# Changes to a helical minibinder for a DUF86 protein

Target, a DUF86 domain-containing protein from Chloroflexota: MSKKSPADYLRDLLQELDDIATFTSEGKPGFFTDAKTRKAVIRSYEVIGEIAKRLPDNLRNANPQVDWRKLIGFRDFLAHHYEEVILEFIWDAVDDLPALRATITKMLDDLVVGE

Starting design, a 94-residue minibinder: MSKEEILELLEEVYELAEKYQEKLERRERETEDEEEKRVIRQIKYAYRAILGQAEDIEDSEDEDAWSYLYYLLSKFLEGLRRFERLVREGEEEQ

In silico complex, binder last:
Amino acid sequence: MSKKSPADYLRDLLQELDDIATFTSEGKPGFFTDAKTRKAVIRSYEVIGEIAKRLPDNLRNANPQVDWRKLIGFRDFLAHHYEEVILEFIWDAVDDLPALRATITKMLDDLVVGE
Amino acid sequence: MSKEEILELLEEVYELAEKYQEKLERRERETEDEEEKRVIRQIKYAYRAILGQAEDIEDSEDEDAWSYLYYLLSKFLEGLRRFERLVREGEEEQ
């Protein structure tokens, strides 16, 4: 099985960020009352954390404005907890996504243009 | 962040938890602000999870275990900063 390139991982990450934006577009009450939406958002964050773990060290180190270890740790947090309080942790994380998306977009553009 | 830096952060969190324990419990009983209650519950939840995750962490070679601990420490600190802001704003409006 061929491995994904770093650019492919970044494209996948952007897709998950866009999916979360879609899933949360109806706001906090919709997130808290719709189990299907919650599962979809959690799955997207798990994929994001896995991608962050698999990115080359040099890409992560060149972009320290992203707290990569926190993203990876959030994946494990979601895997270990299913109490009502973790929904608040998930919802609070949504506020950080626009900045993350801007950074990932820049990283992808730099890889493609630099090639 | 290095493992050593994560351990230093853990010690800071232990000190802050001791310092804030009484205030958090008092505010949880007394506050009528639902956001303040929510933030207090998140702080307490994160700290309980920190205590569990920190056990034996120094012997762990599992990088995911270290990242999870770091996440919890970060959330505890973020929660405390938000808690202080909410309490200060409430006092200023009295």

The target site was mostly helical. It combined hydrophobic residues, including Phe74, Phe77, Val85 and Phe89, with basic ones such as Arg69 and Lys70 and acidic ones such as Asp76, Glu88 and Asp92.

All structures and binding effects described here were computed, and none was measured at the bench. Each trial altered the best binder so far, called the template, and was compared with it.

## Trial 1: Tyr70→Trp and Glu78→Asp

Tyr70→Trp and Glu78→Asp, both in binder helix 3, were predicted to weaken binding. They enlarged an aromatic ring and shortened an acid. Neither the starting design nor this variant could be placed reliably on the target, so no contacts explained the loss.

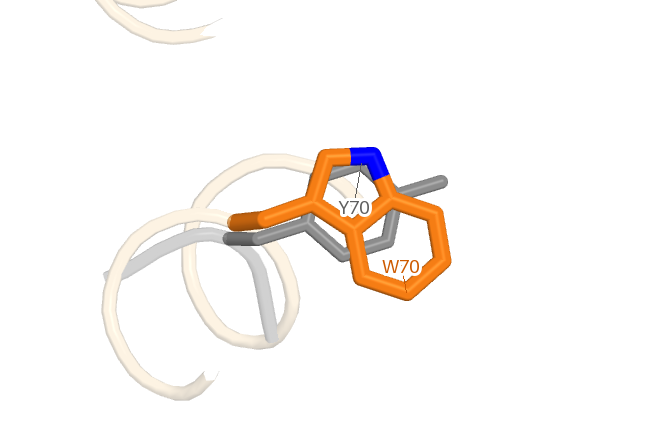
Tyr70→Trp with the old binder overlaid on the new pose, the old side chain gray and the new orange; target residues, otherwise blue, are too distant to appear. Throughout, dashed lines are the polar contacts of just the one model drawn; a bond that most other predictions lack is treated as absent in the text.

## Trial 2: Arg38→Tyr and Trp66→Tyr

With Arg38→Tyr and Trp66→Tyr, predicted affinity decreased. Binder helix 2 lost a positive charge and helix 3 received a smaller aromatic ring. The binder's position on the target remained uncertain, and neither change was kept.

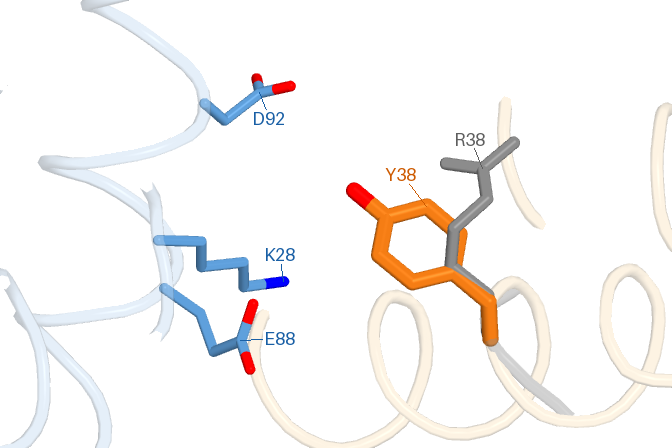
Arg38→Tyr near target Lys28, Glu88 and Asp92, with the old binder overlaid on the new pose.

## Trial 3: Ile6→Arg and Leu72→Phe

Ile6→Arg in helix 1 and Leu72→Phe in helix 3 together lowered predicted affinity. One put a charge in place of a hydrophobic side chain, and the other added bulk. Without a dependable pose, the cause was unclear.

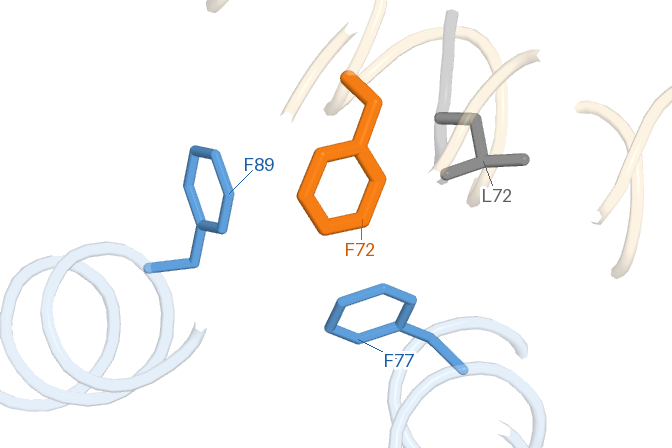
Leu72→Phe with target Phe77 and Phe89.

## Trial 4: Met1→Asp and Tyr71→Val

Pairing Met1→Asp with Tyr71→Val was predicted to weaken binding. The binder's N-terminal loop gained an acid, while helix 3 exchanged a broad ring for a small, branched side chain. Valine generally suits helices poorly, which may have contributed, but no contacts could be assigned.

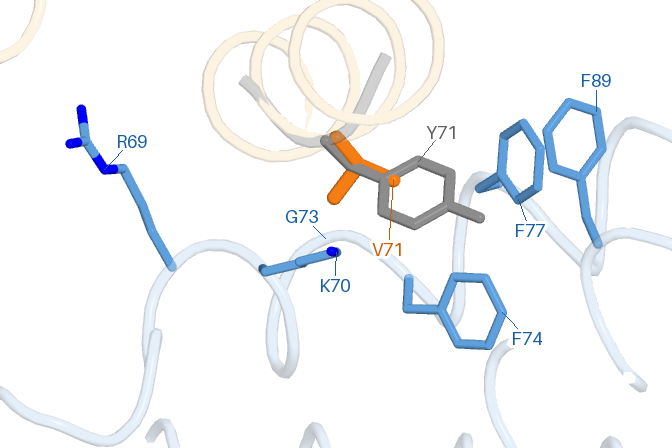
Tyr71→Val with target Lys70, Gly73, Phe74 and Phe77 among the residues shown.

## Trial 5: Trp66→Ala and Tyr70→Gln

Predicted affinity fell after Trp66→Ala and Tyr70→Gln. These changes removed two aromatic rings about a turn apart on binder helix 3. The complex was still poorly defined, and the starting design stayed the template.

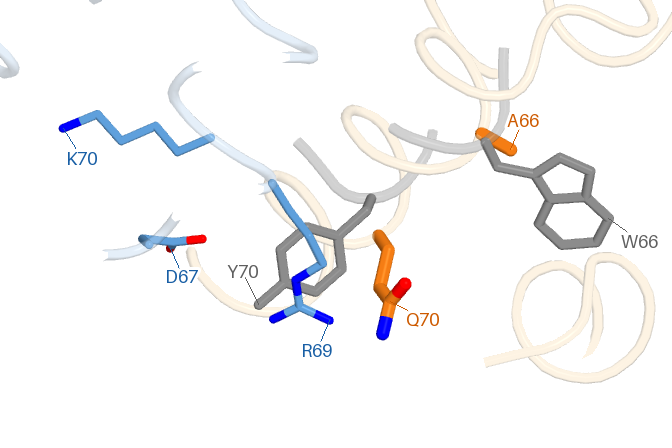
Tyr70→Gln and Trp66→Ala with target Asp67, Arg69 and Lys70.

## Trial 6: Glu63→Gln and Tyr68→Asp

Glu63→Gln and Tyr68→Asp decreased predicted affinity. In effect, a negative charge moved along binder helix 3 from position 63 to 68, displacing an aromatic ring. The placement was too uncertain to show which change mattered.

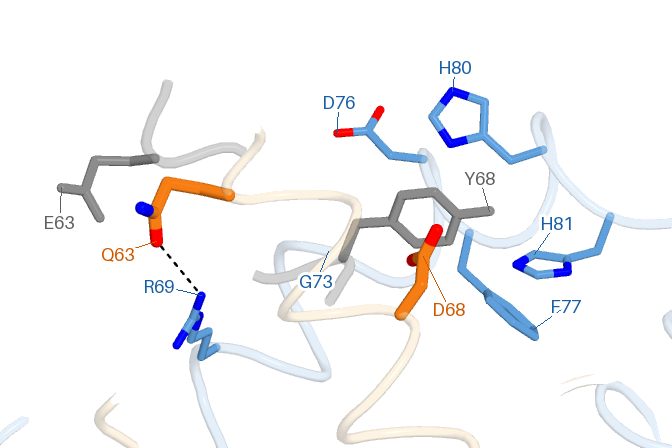
Tyr68→Asp and Glu63→Gln with target residues including Arg69, Asp76 and Phe77.

## Trial 7: Trp66→Phe and Ser67→Tyr

The neighboring changes Trp66→Phe and Ser67→Tyr were predicted to weaken binding. They shrank one ring on helix 3 and added another where a small serine had been. No clear binding arrangement emerged, and both were dropped.

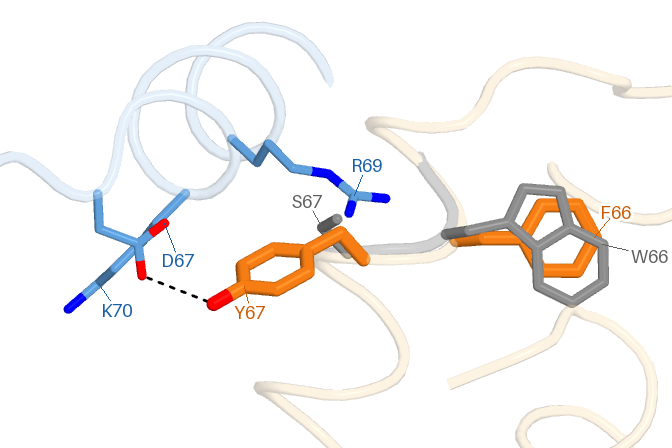
Ser67→Tyr and Trp66→Phe near target Asp67, Arg69 and Lys70, with the old binder superposed on the new pose.

## Trial 8: Tyr68→His and Tyr71→Glu

Predicted affinity decreased with Tyr68→His and Tyr71→Glu. Both made binder helix 3 more polar, possibly leaving less surface suited to burial against the target, although there were no trustworthy contacts to confirm this.

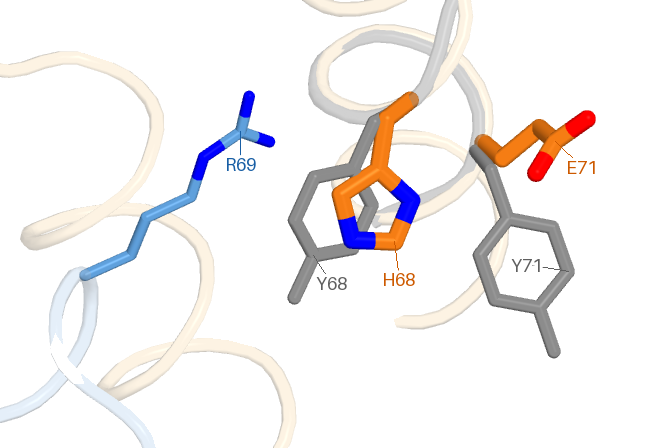
Tyr68→His and Tyr71→Glu with target Arg69, the old binder overlaid on the new pose.

## Trial 9: Glu63→Trp and Tyr71→Ile

Glu63→Trp with Tyr71→Ile was predicted to weaken binding. Helix 3 traded an acid for a large ring and a tyrosine for an aliphatic side chain. This more hydrophobic surface did not settle the binder onto the target.

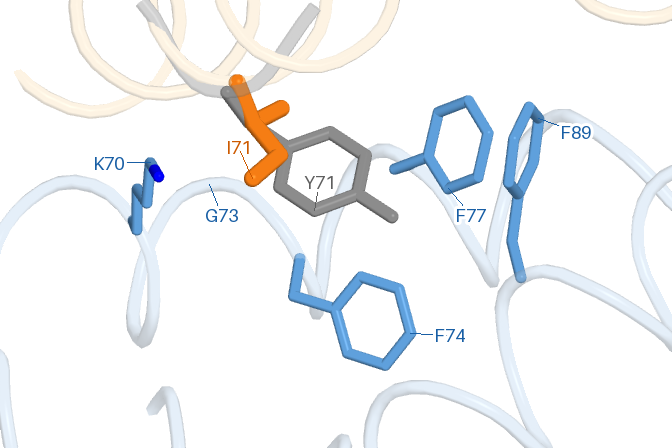
Tyr71→Ile with target Lys70, Gly73, Phe74, Phe77 and Phe89.

## Trial 10: Tyr70→Lys and Leu72→Ser

Tyr70→Lys and Leu72→Ser reduced predicted affinity. Binder helix 3 gained a positive charge and lost nonpolar surface. Its orientation on the target was again unresolved, so the loss could not be traced to an interaction.

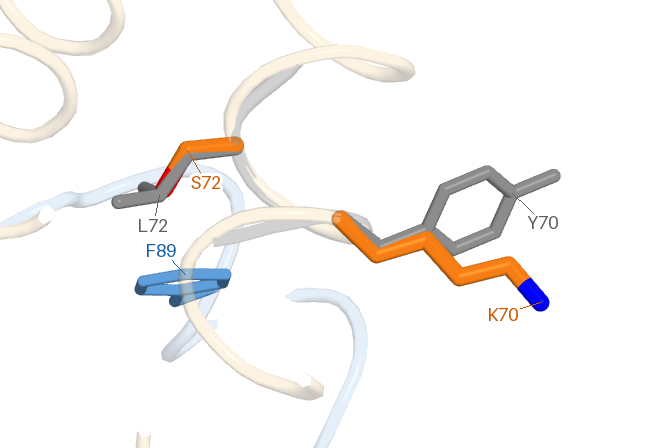
Tyr70→Lys and Leu72→Ser with target Phe89, the old binder superposed on the new pose.

## Trial 11: Tyr68→Val and Lys75→Ile

Tyr68→Val and Lys75→Ile left predicted affinity about the same. Both put branched aliphatic side chains on helix 3, still without a reliable pose. Each may have been neutral, or their effects may have canceled. The template was unchanged.

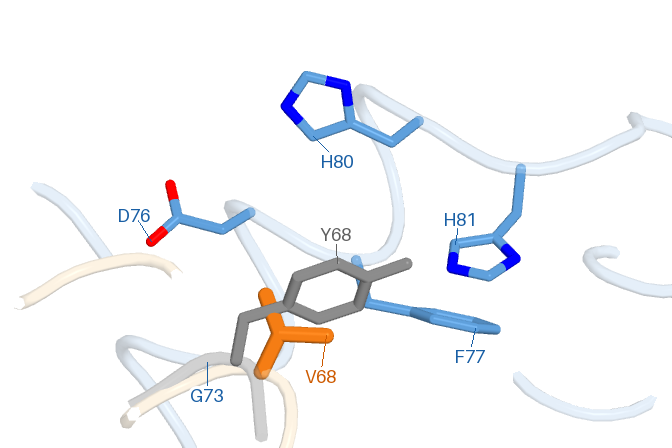
Tyr68→Val with target Gly73, Asp76, Phe77, His80 and His81.

## Trial 12: Gln42→Asn and Arg82→Ile

Gln42→Asn and Arg82→Ile were predicted to weaken binding. They shortened an amide on helix 2 and removed a positive charge from helix 3. The uncertain complex offered no explanation, and the starting design remained the template.

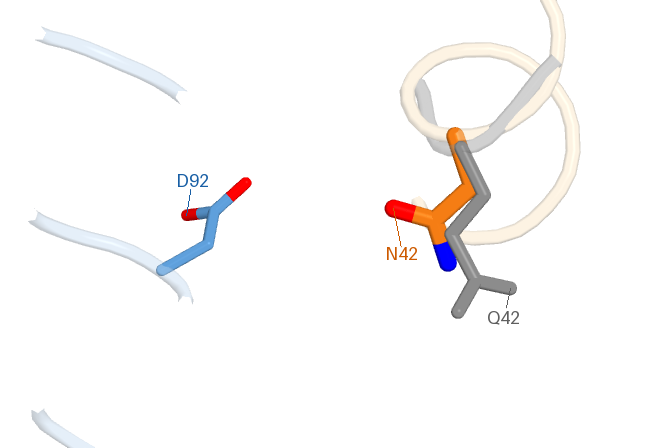
Gln42→Asn near target Asp92, with the old binder overlaid on the new pose.

## Trial 13: Glu63→Asp and Tyr68→Leu

With Glu63→Asp and Tyr68→Leu in helix 3, predicted affinity increased greatly. The binder now took up a well-defined position. Its Asp63 formed a salt bridge with target Arg69, and its Leu68 rested against target Asp76 and Phe77.

Aspartate kept the negative charge on a shorter, less flexible side chain, which may have suited the arginine. Leucine offered the target's phenylalanine a nonpolar partner, perhaps fitting where tyrosine was too bulky. Neither change was tested alone, so the gain belonged to the pair. This design became the template.

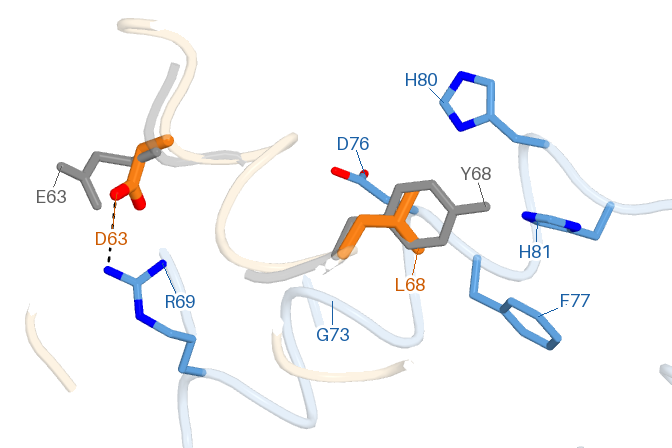
Tyr68→Leu and Glu63→Asp with target residues including Arg69, Asp76 and Phe77.

## Trial 14: Tyr45→Phe and Asp63→Leu

Tyr45→Phe and Asp63→Leu were predicted to weaken binding sharply. In the template, Tyr45 on binder helix 2 lay against target Phe77, His81, Val85 and Phe89 and hydrogen-bonded to His81, while binder Asp63 paired with target Arg69. After the changes, the binder could no longer be placed reliably.

Phenylalanine kept the ring but lacked the hydroxyl, and leucine could not form a salt bridge. Either loss, or both, may have undone the interface. The template kept Tyr45 and Asp63.

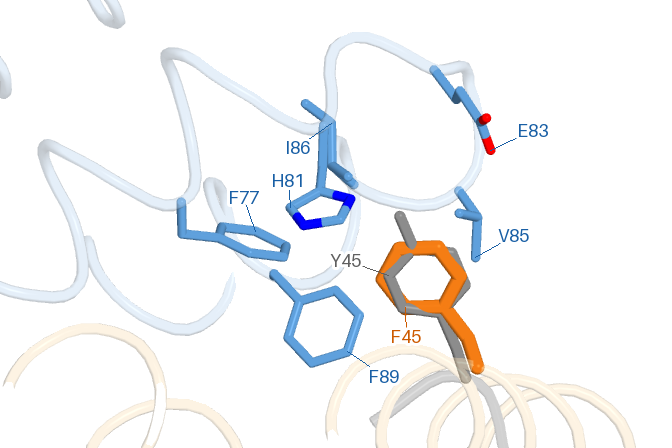
Tyr45→Phe with target Phe77, His81, Glu83, Val85, Ile86 and Phe89.

## Trial 15: Arg38→Phe and Glu78→Phe

After Arg38→Phe and Glu78→Phe, predicted affinity decreased steeply. Binder Arg38 had touched target Glu88 and formed a salt bridge with it, though it also sat near the like charge of target Lys28. Phe38 kept only the packing against Glu88. Binder Glu78 had paired with target Lys70, whereas Phe78 found no consistent partner.

Elsewhere, binder Tyr71 gained contact with target Phe89, and binder Lys75 formed a salt bridge with target Asp92. These gains apparently could not offset replacing complementary charges with aromatic rings. Both changes were discarded.

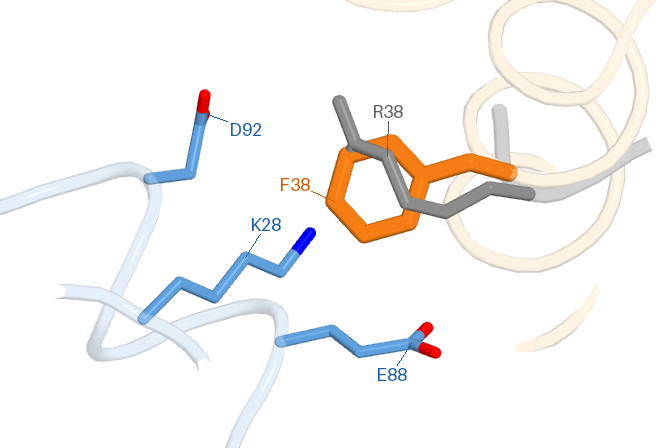
Arg38→Phe with target Lys28, Glu88 and Asp92.

## Trial 16: Arg38→Ile and Gln42→Met

Arg38→Ile and Gln42→Met, a turn apart on helix 2, were predicted to strengthen binding greatly. Binder Ile38 still touched target Glu88, giving up the salt bridge but also the possible repulsion from target Lys28. Binder Gln42 had lain against target Glu88 and Phe89 and hydrogen-bonded to Asp92. Met42 lost that bond and packed against each of them. Binder Lys75 also gained a salt bridge with target Asp92.

Methionine's flexible, nonpolar chain may have suited Phe89 better than an amide did. The Lys75 bridge and the removal of charge near Lys28 had also occurred in trial 15, so neither guaranteed a gain. The separate effects of the two changes remained unknown, and both were kept.

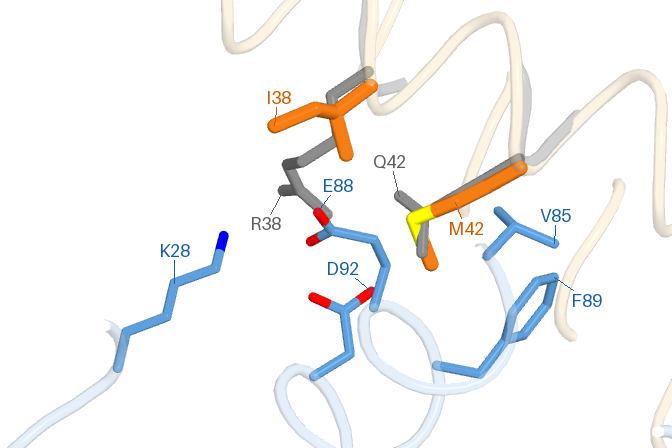
Gln42→Met and Arg38→Ile with target Lys28, Val85, Glu88, Phe89 and Asp92.

## The resulting design

The best design came from trial 16 and carried Arg38→Ile, Gln42→Met, Glu63→Asp and Tyr68→Leu. Its interface was modelled with confidence, and its predicted affinity was far above the starting design's.

Final sequence: MSKEEILELLEEVYELAEKYQEKLERRERETEDEEEKIVIRMIKYAYRAILGQAEDIEDSEDDDAWSLLYYLLSKFLEGLRRFERLVREGEEEQ

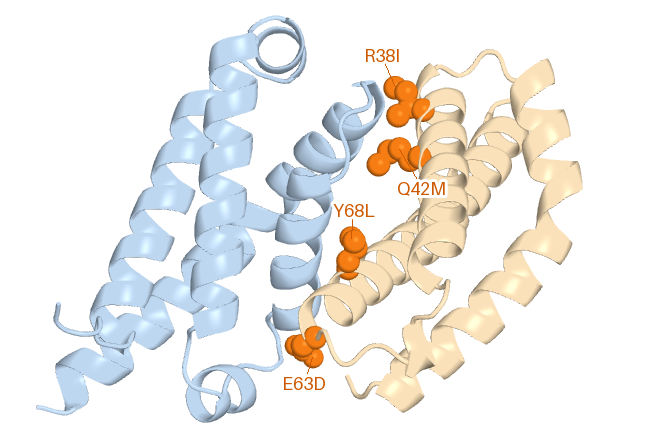
The final complex, with the target pale blue, the binder pale orange and side chains that differ from the start as orange spheres.

## What the predictions favored

The predictions favored a hydrophobic center over target Phe77 and Phe89. Binder Tyr45, Leu68, Tyr71 and Leu72 all met Phe77, while Met42 and Tyr45 covered Phe89 and Ile38 lay against Glu88. The preferred side chains were nonaromatic and hydrophobic at 38, 42, 68 and 72, with tyrosine at 45, 70 and 71. Binder Tyr45 and Tyr70 also hydrogen-bonded to target His81 and Asp67, respectively.

Matching charges surrounded this center. Binder Asp63 paired with target Arg69, Asp64 with target Lys53 and Arg75, and Glu78 with target Lys70. Binder Lys75 and Arg82 both paired with target Asp92.

Because the changes came in pairs, and most were tried before the binder had a defined pose, the lessons for single positions are inferences. The predictions argued against removing the acid at 63 or 78, replacing tyrosine at 45, 70 or 71, placing an aromatic ring at 38, or putting a polar side chain at 68.